# Reading a nanobody interface, replacement by replacement

The target is a Micrococcales protein of the polyketide cyclase/dehydrase/lipid transport family.

Target sequence: MATSSRIPGGRPDGTFRTSVSRSTSLGMEALMGAWTDFAAANEDVRGLIVGDVGVSGTEHRITWRAKGRDGESVVVISEPKRNGTAALVVQHLGAETPERNDEVRELWRTILGDFAGGL

The binder is a 119-residue nanobody, which starts as: EVQLVESGGGVVQPGGSLRLSCAASGSISSDYLMAWYRQAPGKQRELVALIQSSGSSISADSVKGRFTISRVNAKDTVYLQMNSLRPEDTALYYCYMRQRVRGRVVHYWGQGTLVTVSS

In silico complex, binder last:
């Protein structure tokens, strides 16, 4: 039995969360537009989510949400900085094991690298 | 230097339709985005739909399938077609534009047009 009491991303319900982010030169709305187009066409993102994507937001942040398999979910936030640019923040929630959580973290790093490269 | 003028608001019964227009005038760059936001009393201003200069668009969850944002290329005019209107769509609807001018992000808001959906 593993005895680790400090597992990164662990949550009170026994599942795991990871967060990956990337700064961009785009504004909040344009960044979410670009992300939504990319995600609809990207094979890796399509493999991680199930069903329809939802978008909501205010003048302070815009959020893209999707359910994943096995109780997982993905939240992608376009978060403004001073000077009017924004960062894209990806949160993947509900991984059942730390190994799965590490796997999705690395996958999201790759996906965001591909996304940023196409900007 | 950019002015946004909304029109098309009014009073409509539930299930009805309205078409909002936003005409942008002034010095408009090729790198811009337009959007509709709305604000009901006591609530934060929320995103309704956005459209990039490329024609790519997003609608928020709350209006997806009912509202469509579109653009007329020759006139820098953005429309919001609102179908199957509900009482909860009652709000002041704001046209919004964001563009980059010489590396700076500039924001523009219209004065708003009121949509009332009365039962």
């Amino acid at each position: 039995m593993a005895t680790s009491s400090r597992i990164p991303g662990g949550r009170p319900d026994g599942t795991f969360r990871t967060s990956v982010s990337r700064s961009t030169s785009l504004g909040m709305e344009a960044l979410m537009g670009a992300w939504t187009d990319f995600a609809a066409a990207n094979e890796d993102v399509r493999g991680l989510i199930v069903g329809d994507v939802g978008v909501s937001g205010t003048e302070h942040r815009i959020t893209w949400r999707a359910k994943g398999r096995d109780g997982e979910s993905v939240v992608v936030i376009s978060e403004p900085k001073r000077n009017g640019t924004a960062a894209l923040v990806v949160q993947h929630l509900g991984a059942e094991t730390p190994e799965r959580n590490d796997e999705v973290r690395e996958l999201w790093r790759t996906i965001l690298g591909d996304f940023a490269g196409g900007l | 230097e950019v002015q946004l003028v909304e029109s098309g608001g009014g009073v409509v019964q539930p299930g009805g339709s309205l078409r909002l227009s936003c005409a942008a005038s002034g010095s408009i760059s090729s790198d811009y985005l337009m959007a509709w936001y709305r604000q009901a009393p006591g609530k934060q201003r929320e995103l309704v739909a956005l459209i990039q200069s490329s024609g790519s668009s997003i609608s928020a969850d709350s209006v997806k399938g009912r509202f469509t944002i579109s653009r007329v290329n020759a006139k820098d005019t953005v429309y919001l077609q609102m179908n199957s209107l509900r009482p909860e769509d009652t709000a002041l609807y704001y046209c919004y534009m964001r563009q980059r001018v010489r590396g700076r992000v500039v924001h523009y808001w219209g004065q708003g047009t009121l949509v009332t959906v009365s039962s």

The site on the target includes a helix spanning M28 to D37, the loop from S25 to G27 that leads into it, a stretch of strand and loop from V53 to I62, and a patch from N83 to T85. Numbering runs sequentially along each chain, without an antibody scheme. All structures and binding outcomes here come from computation, not experiment.

In the starting model, the nanobody's framework lies along the target's strand region, with binder R45, L47 and D61 making backbone hydrogen bonds to target E59, G57 and V55, respectively. Its variable loops, CDR1, CDR2 and CDR3, meet the helix. Each mutant is built on and compared with the reference, the best design so far.

## Mutant 1: L50Y and V105I

Is the L50Y/V105I mutant predicted to be a stronger binder than the starting design?

Result: No, weaker. In CDR2, L50 rests against target E29. Tyrosine reaches further, touching target M32 and G33 and hydrogen bonding to the helix backbone. In CDR3, I105 trades faint contact with target N83 and G84 for packing against T85, while framework Q44 loses target T58. New contacts do not guarantee a better fit, and neither replacement is kept.

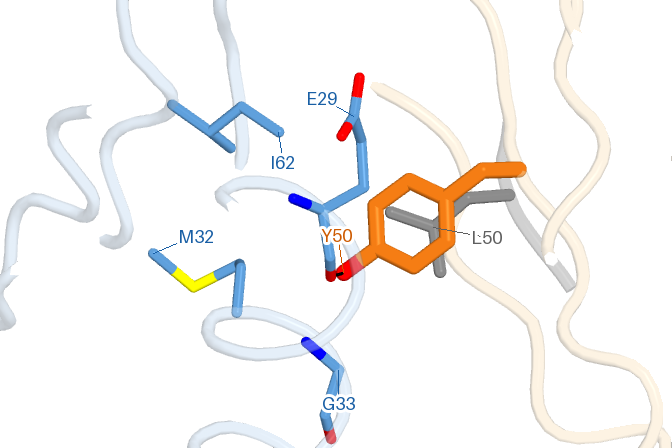
L50Y beside target E29, M32, G33 and I62, with the old side chain gray, the new one orange and target residues blue. The close-ups each come from a single predicted structure, whose polar contacts are dashed; a bond that most other predictions lack is treated as absent in the text.

## Mutant 2: I58T and R100I

Is the I58T/R100I mutant expected to bind more tightly than the reference?

Result: No, far less tightly. It cannot be placed reliably on the target, so only the old contacts offer clues. In CDR2, I58 sits against target M32, T36 and V55, a largely nonpolar patch that a smaller, polar threonine may cover poorly. In CDR3, isoleucine cannot supply the hydrogen bond from R100 to the backbone of target S25. Either loss could matter, and both replacements are dropped.

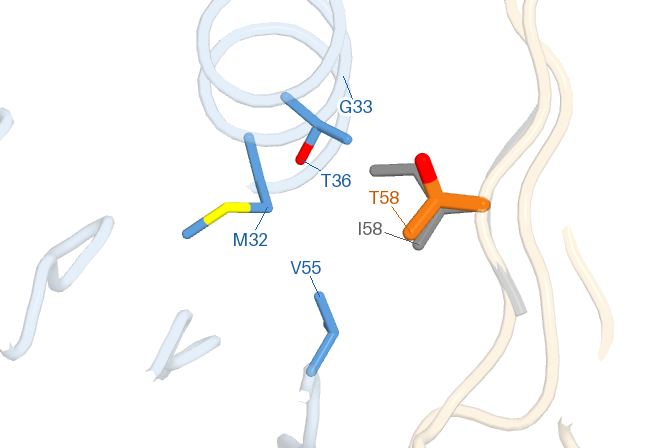
I58T laid onto the earlier design's pose, with target M32, G33, T36 and V55.

## Mutant 3: L50Y

True or false: L50Y alone would boost the binder's predicted affinity.

Result: False; it goes down. Tyrosine again hydrogen bonds to the backbone of target E29 and G33, but binder L33 loses target A30, and binder S56 loses its bond to target D37. The bulky ring plausibly shifts its neighbors against the helix. Leucine stays.

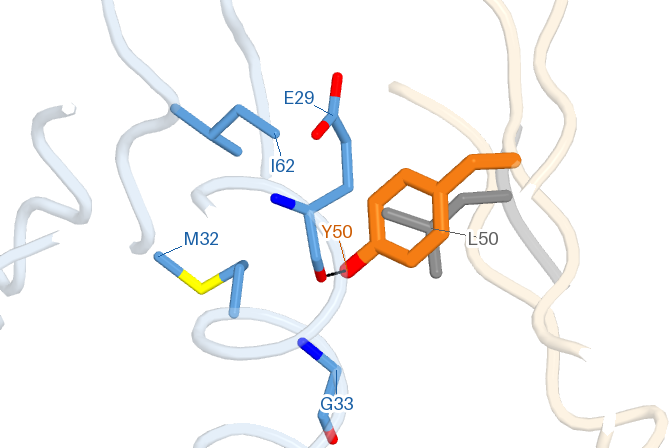
L50Y with target E29, M32, G33 and I62.

## Mutant 4: Y32K

Is the Y32K mutant modelled as a stronger binder than the reference?

Result: Yes, stronger. Neither tyrosine nor lysine at this CDR1 position keeps steady contact with the target. Elsewhere, binder Q52 comes to rest against target G33, so the effect may be indirect, though the contacts do not show how. Y32K enters the reference.

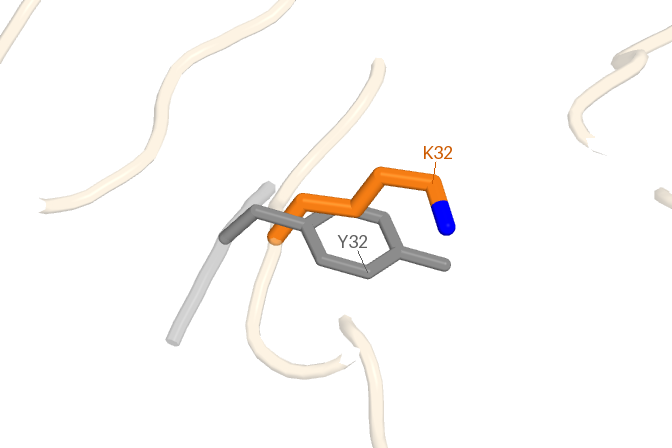
Y32K, with no target residue near enough to draw.

## Mutant 5: Q52F and I58W

Does the Q52F/I58W mutant bind more tightly than the reference in the prediction?

Result: No, far less tightly. No dependable bound arrangement emerges. In the reference, Q52 touches target G33 and hydrogen bonds to target D37, while I58 covers the patch around target M32. Two large aromatics may crowd CDR2 against the helix, and phenylalanine cannot make glutamine's hydrogen bond. Both are discarded.

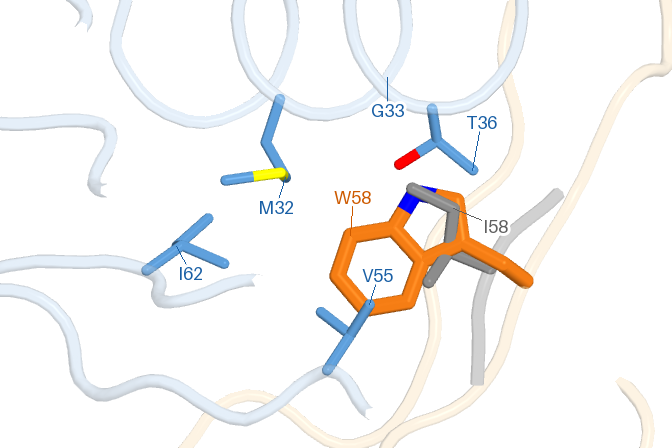
I58W with target M32, G33, T36, V55 and I62.

## Mutant 6: Q99E and V106E

True or false: Q99E with V106E would raise the computed affinity.

Result: True, it goes up. Neither CDR3 position holds a lasting target contact, before or after, so the contacts leave this gain unexplained. The added negative charges might influence the shape of this arginine-rich loop, but that is conjecture. Both replacements are carried forward.

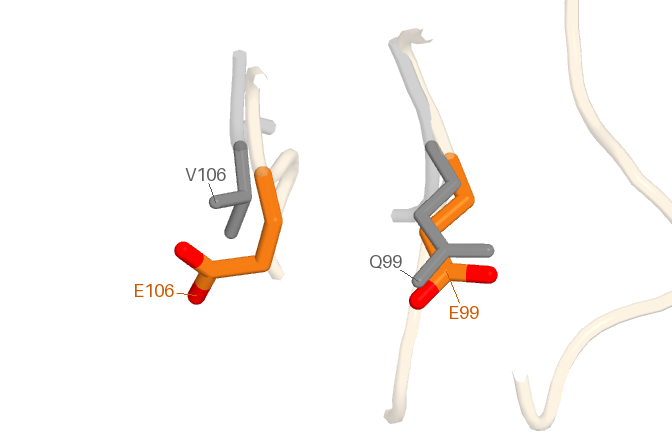
Q99E and V106E, with no target residue near enough to draw.

## Mutant 7: L33H and Q52V

Is the L33H/Q52V mutant a stronger predicted binder than the reference?

Result: No, weaker. In CDR1, L33 lies against target E29 and A30, whereas histidine keeps only A30. In CDR2, Q52 rests on target G33, whereas the shorter valine only grazes the helix. Framework Q44 also loses target T58, and framework R45 loses its backbone bond to target E59. A looser fit at the helix may spread across the interface, and the reference stands.

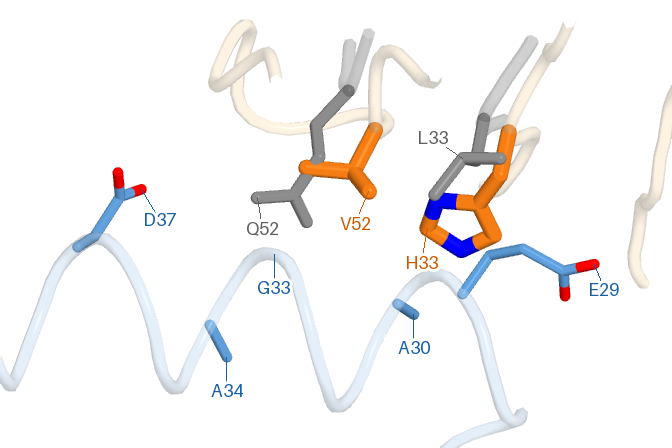
Q52V and L33H with target E29, A30, G33, A34 and D37.

## Mutant 8: L50K

Is the L50K mutant expected to hold the target more tightly than the reference does?

Result: No, far less tightly. Because L50 touches target E29, we might imagine lysine forming a salt bridge, yet the mutant finds no convincing placement. Leucine probably fills a snug space where burying a charge is costly. Together with the tyrosine result, this suggests that both size and nonpolar character matter. L50 remains.

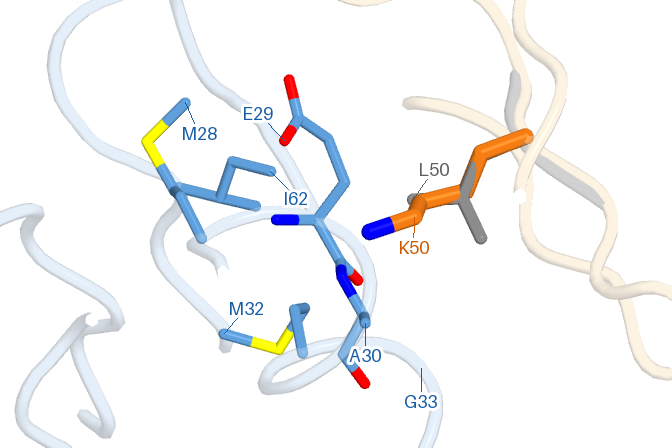
L50K laid onto the earlier design's pose, with target M28, E29, A30, M32, G33 and I62.

## Mutant 9: S56P

True or false: S56P would boost the modelled affinity.

Result: False; it falls sharply. In CDR2, serine's hydrogen bond to target D37 gives way to simple packing. Binder Q52 loses target G33, although binder R98 gains target G27. Proline also restricts the backbone and removes its amide hydrogen, so the cost may lie in loop shape more than in the missing bond. Serine is retained.

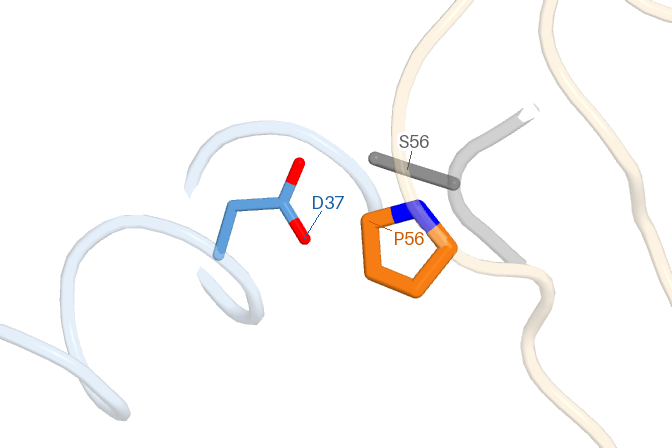
S56P beside target D37.

## Mutant 10: Y96F and R98S

Is the Y96F/R98S mutant predicted to be a stronger binder than the reference?

Result: Yes, far stronger. In CDR3, F96 lies against target E29 as tyrosine does. R98 only brushes target A30, and serine has no steady contact. The new interactions appear further along the loop, where binder V105 settles against target G27 and G84 and forms a backbone-to-backbone hydrogen bond with target N83. Trimming these side chains may let CDR3 sit closer, though this mutant cannot divide the credit. Both join the reference.

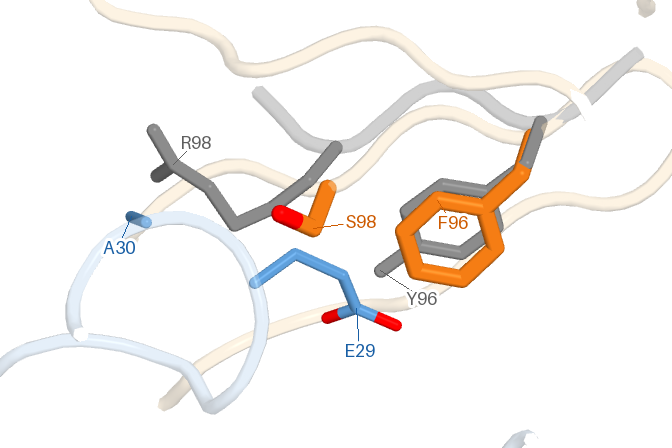
Y96F and R98S with target E29 and A30.

## Mutant 11: L33I and R100L

Does the L33I/R100L mutant bind more tightly than the reference in the model?

Result: No, about as tightly. I33 preserves leucine's contacts with target E29 and A30, as suits a side chain of similar size and character. L100 gives up arginine's hydrogen bond to target S25 and scarcely reaches it, suggesting that this bond is dispensable. The reference is unchanged.

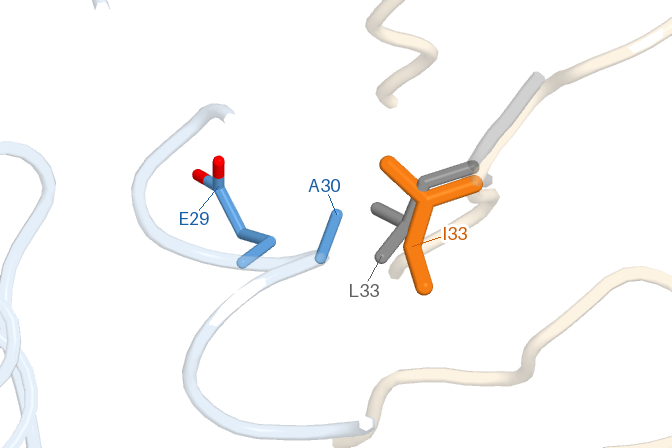
L33I with target E29 and A30.

## Mutant 12: S56D and R104M

True or false: S56D with R104M would increase predicted affinity.

Result: False; it stays about level. D56 exchanges a hydrogen bond to target D37 for a contact between like charges, and framework R45 loses its salt bridge to target E59. In CDR3, methionine rests against target N83, which R104 only skims. Gains and losses may cancel, or each may be small. Neither replacement is adopted.

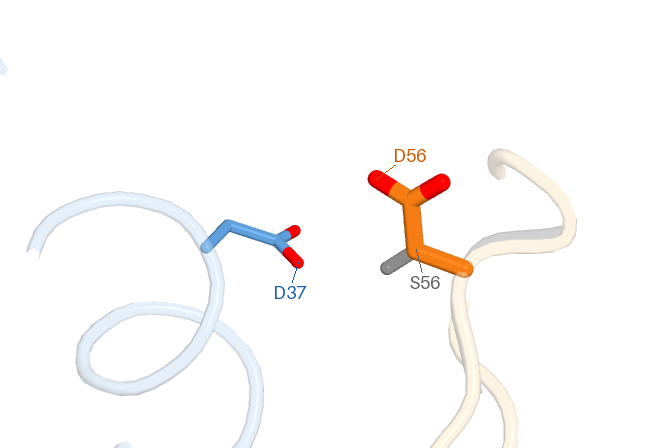
S56D beside target D37.

## Mutant 13: R104V

Is the R104V mutant computed to be a stronger binder than the reference?

Result: No, roughly equivalent. Arginine and valine both make only glancing contact with target N83. Since their size and charge differ so much, this side chain probably contributes little. The reference keeps R104.

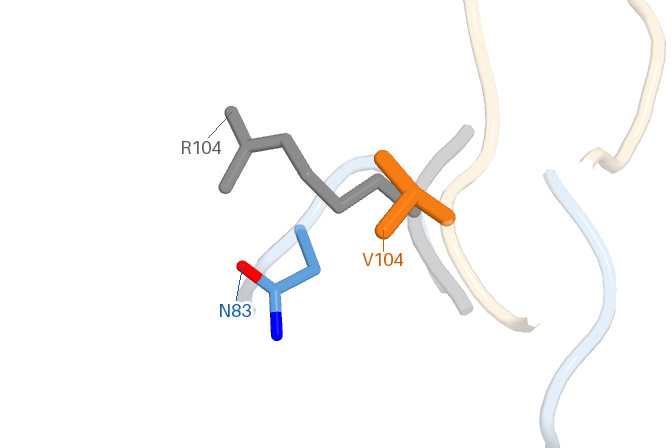
R104V beside target N83.

## Mutant 14: L33A and I58L

Is the L33A/I58L mutant predicted to bind more tightly than the reference?

Result: No, about as tightly. A33 keeps target A30 but loses E29, and L58 keeps target T36 and V55 but loses M32. Binder Q52 gains a hydrogen bond to the backbone of target A34, which may compensate. These aliphatic replacements seem tolerated together, but are not carried forward.

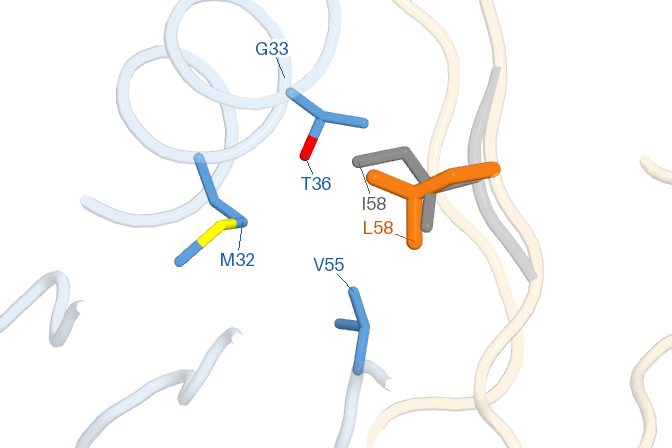
I58L with target M32, G33, T36 and V55.

## Mutant 15: R100I and H107Y

True or false: R100I with H107Y would lift the expected affinity.

Result: False; it stays about level. I100 loses the hydrogen bond to target S25, while Y107, also in CDR3, turns a faint touch on target G84 into packing and a hydrogen bond to its backbone. Neither is kept. Tolerance of R100I here points toward I58T as the trouble in mutant 2, although the surrounding sequence differs.

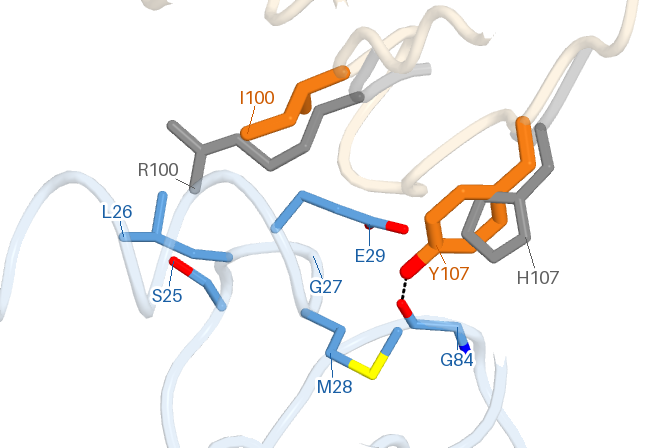
H107Y and R100I with target S25 through E29 and G84.

## Mutant 16: R100K and R104G

Is the R100K/R104G mutant a stronger binder than the reference in the prediction?

Result: No, roughly equivalent. Lysine preserves the positive charge and a hydrogen bond to target S25. G104 lightly touches target N83 and T85, and the backbone of binder G103 gains a hydrogen bond to target N83. Glycine's flexibility may offset that gain, and the reference stands.

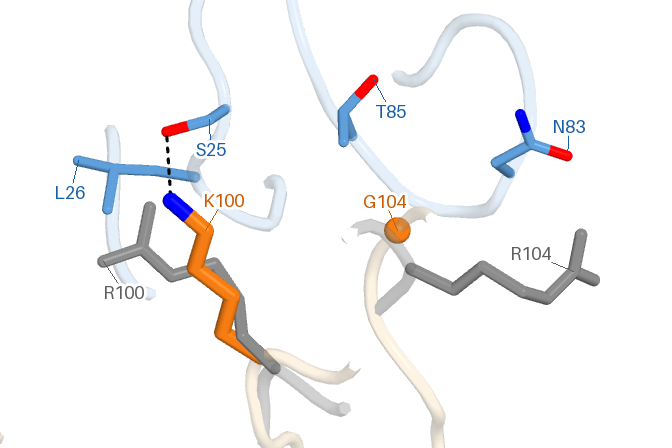
R100K and R104G with target S25, L26, N83 and T85.

## Mutant 17: S56K

Is the S56K mutant modelled to bind more tightly than the reference?

Result: No, about as tightly. Lysine loses serine's hydrogen bond and hardly meets target D37, despite their opposite charges. That bond therefore seems to matter little, which supports loop shape as the explanation for proline's effect. S56 stays.

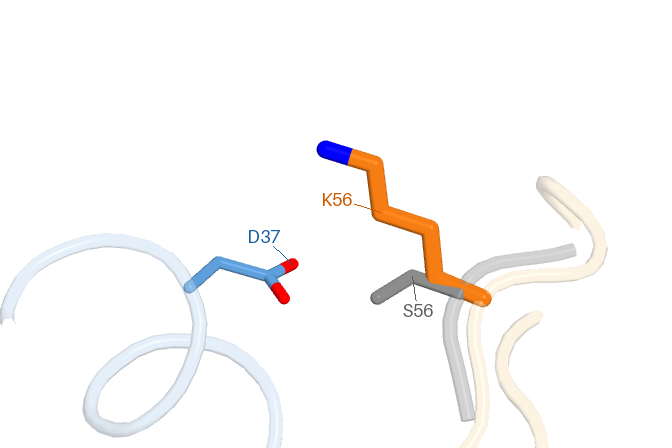
S56K beside target D37.

## Mutant 18: F96Y and R104V

True or false: F96Y with R104V would boost the predicted affinity.

Result: False; it stays about level. Y96 keeps the packing against target E29 and adds a hydrogen bond to it, while V104 rests against target N83. Neither is adopted. Since R104V alone is also neutral, either ring appears to serve at position 96, making R98S the likelier source of the gain in mutant 10.

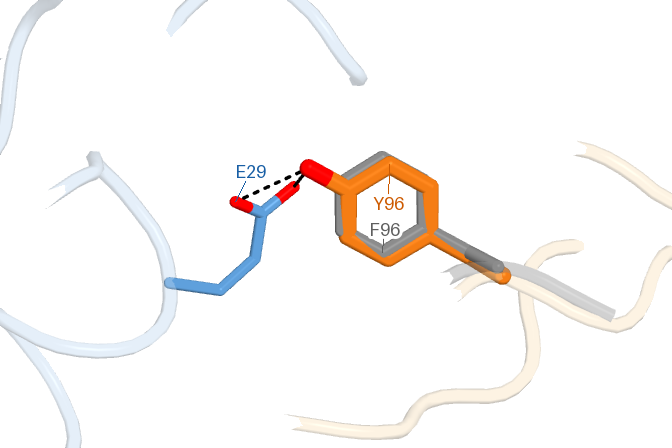
F96Y beside target E29.

## The resulting design

The best design is mutant 10, which carries Y32K, Y96F, R98S, Q99E and V106E and is predicted to bind far better than the start, with a confidently modelled interface.

Final sequence: EVQLVESGGGVVQPGGSLRLSCAASGSISSDKLMAWYRQAPGKQRELVALIQSSGSSISADSVKGRFTISRVNAKDTVYLQMNSLRPEDTALYYCFMSERVRGRVEHYWGQGTLVTVSS

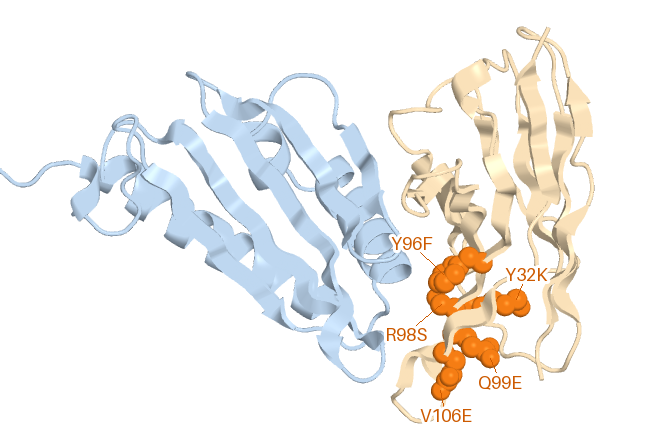
The whole final complex, with the target pale blue, the binder pale orange and side chains that differ from the start as orange spheres.

## What this target wants from a binder

The predictions favor a framework that lies along the target's strand region. Binder R45, L47 and D61 bond backbone to backbone with target E59, G57 and V55, and R45 adds a salt bridge to E59. Binder Y37 hydrogen bonds to target E29, with binder Q44, K64 and W109 extending the interface. These positions are never varied, so their importance is inferred from contacts alone.

Against the helix, the predictions favor binder leucine at 50, isoleucine or leucine at 58, an aliphatic residue at 33, glutamine at 52, and phenylalanine or tyrosine at 96. A small serine at 98 accompanies the seating of binder V105 against target G27 and N83 to T85. Binder K32 and the E99/E106 pair are favored without steady target contact, while positions 100 and 104 accept varied chemistry.

The predictions argue against tyrosine or lysine at binder position 50 and proline at 56. Less certainly, because they appear only in pairs, they also disfavor threonine or tryptophan at 58, histidine at 33, and phenylalanine or valine at 52. On this surface, preserving a close fit appears to count for more than adding a hydrogen bond or placing an opposite charge nearby.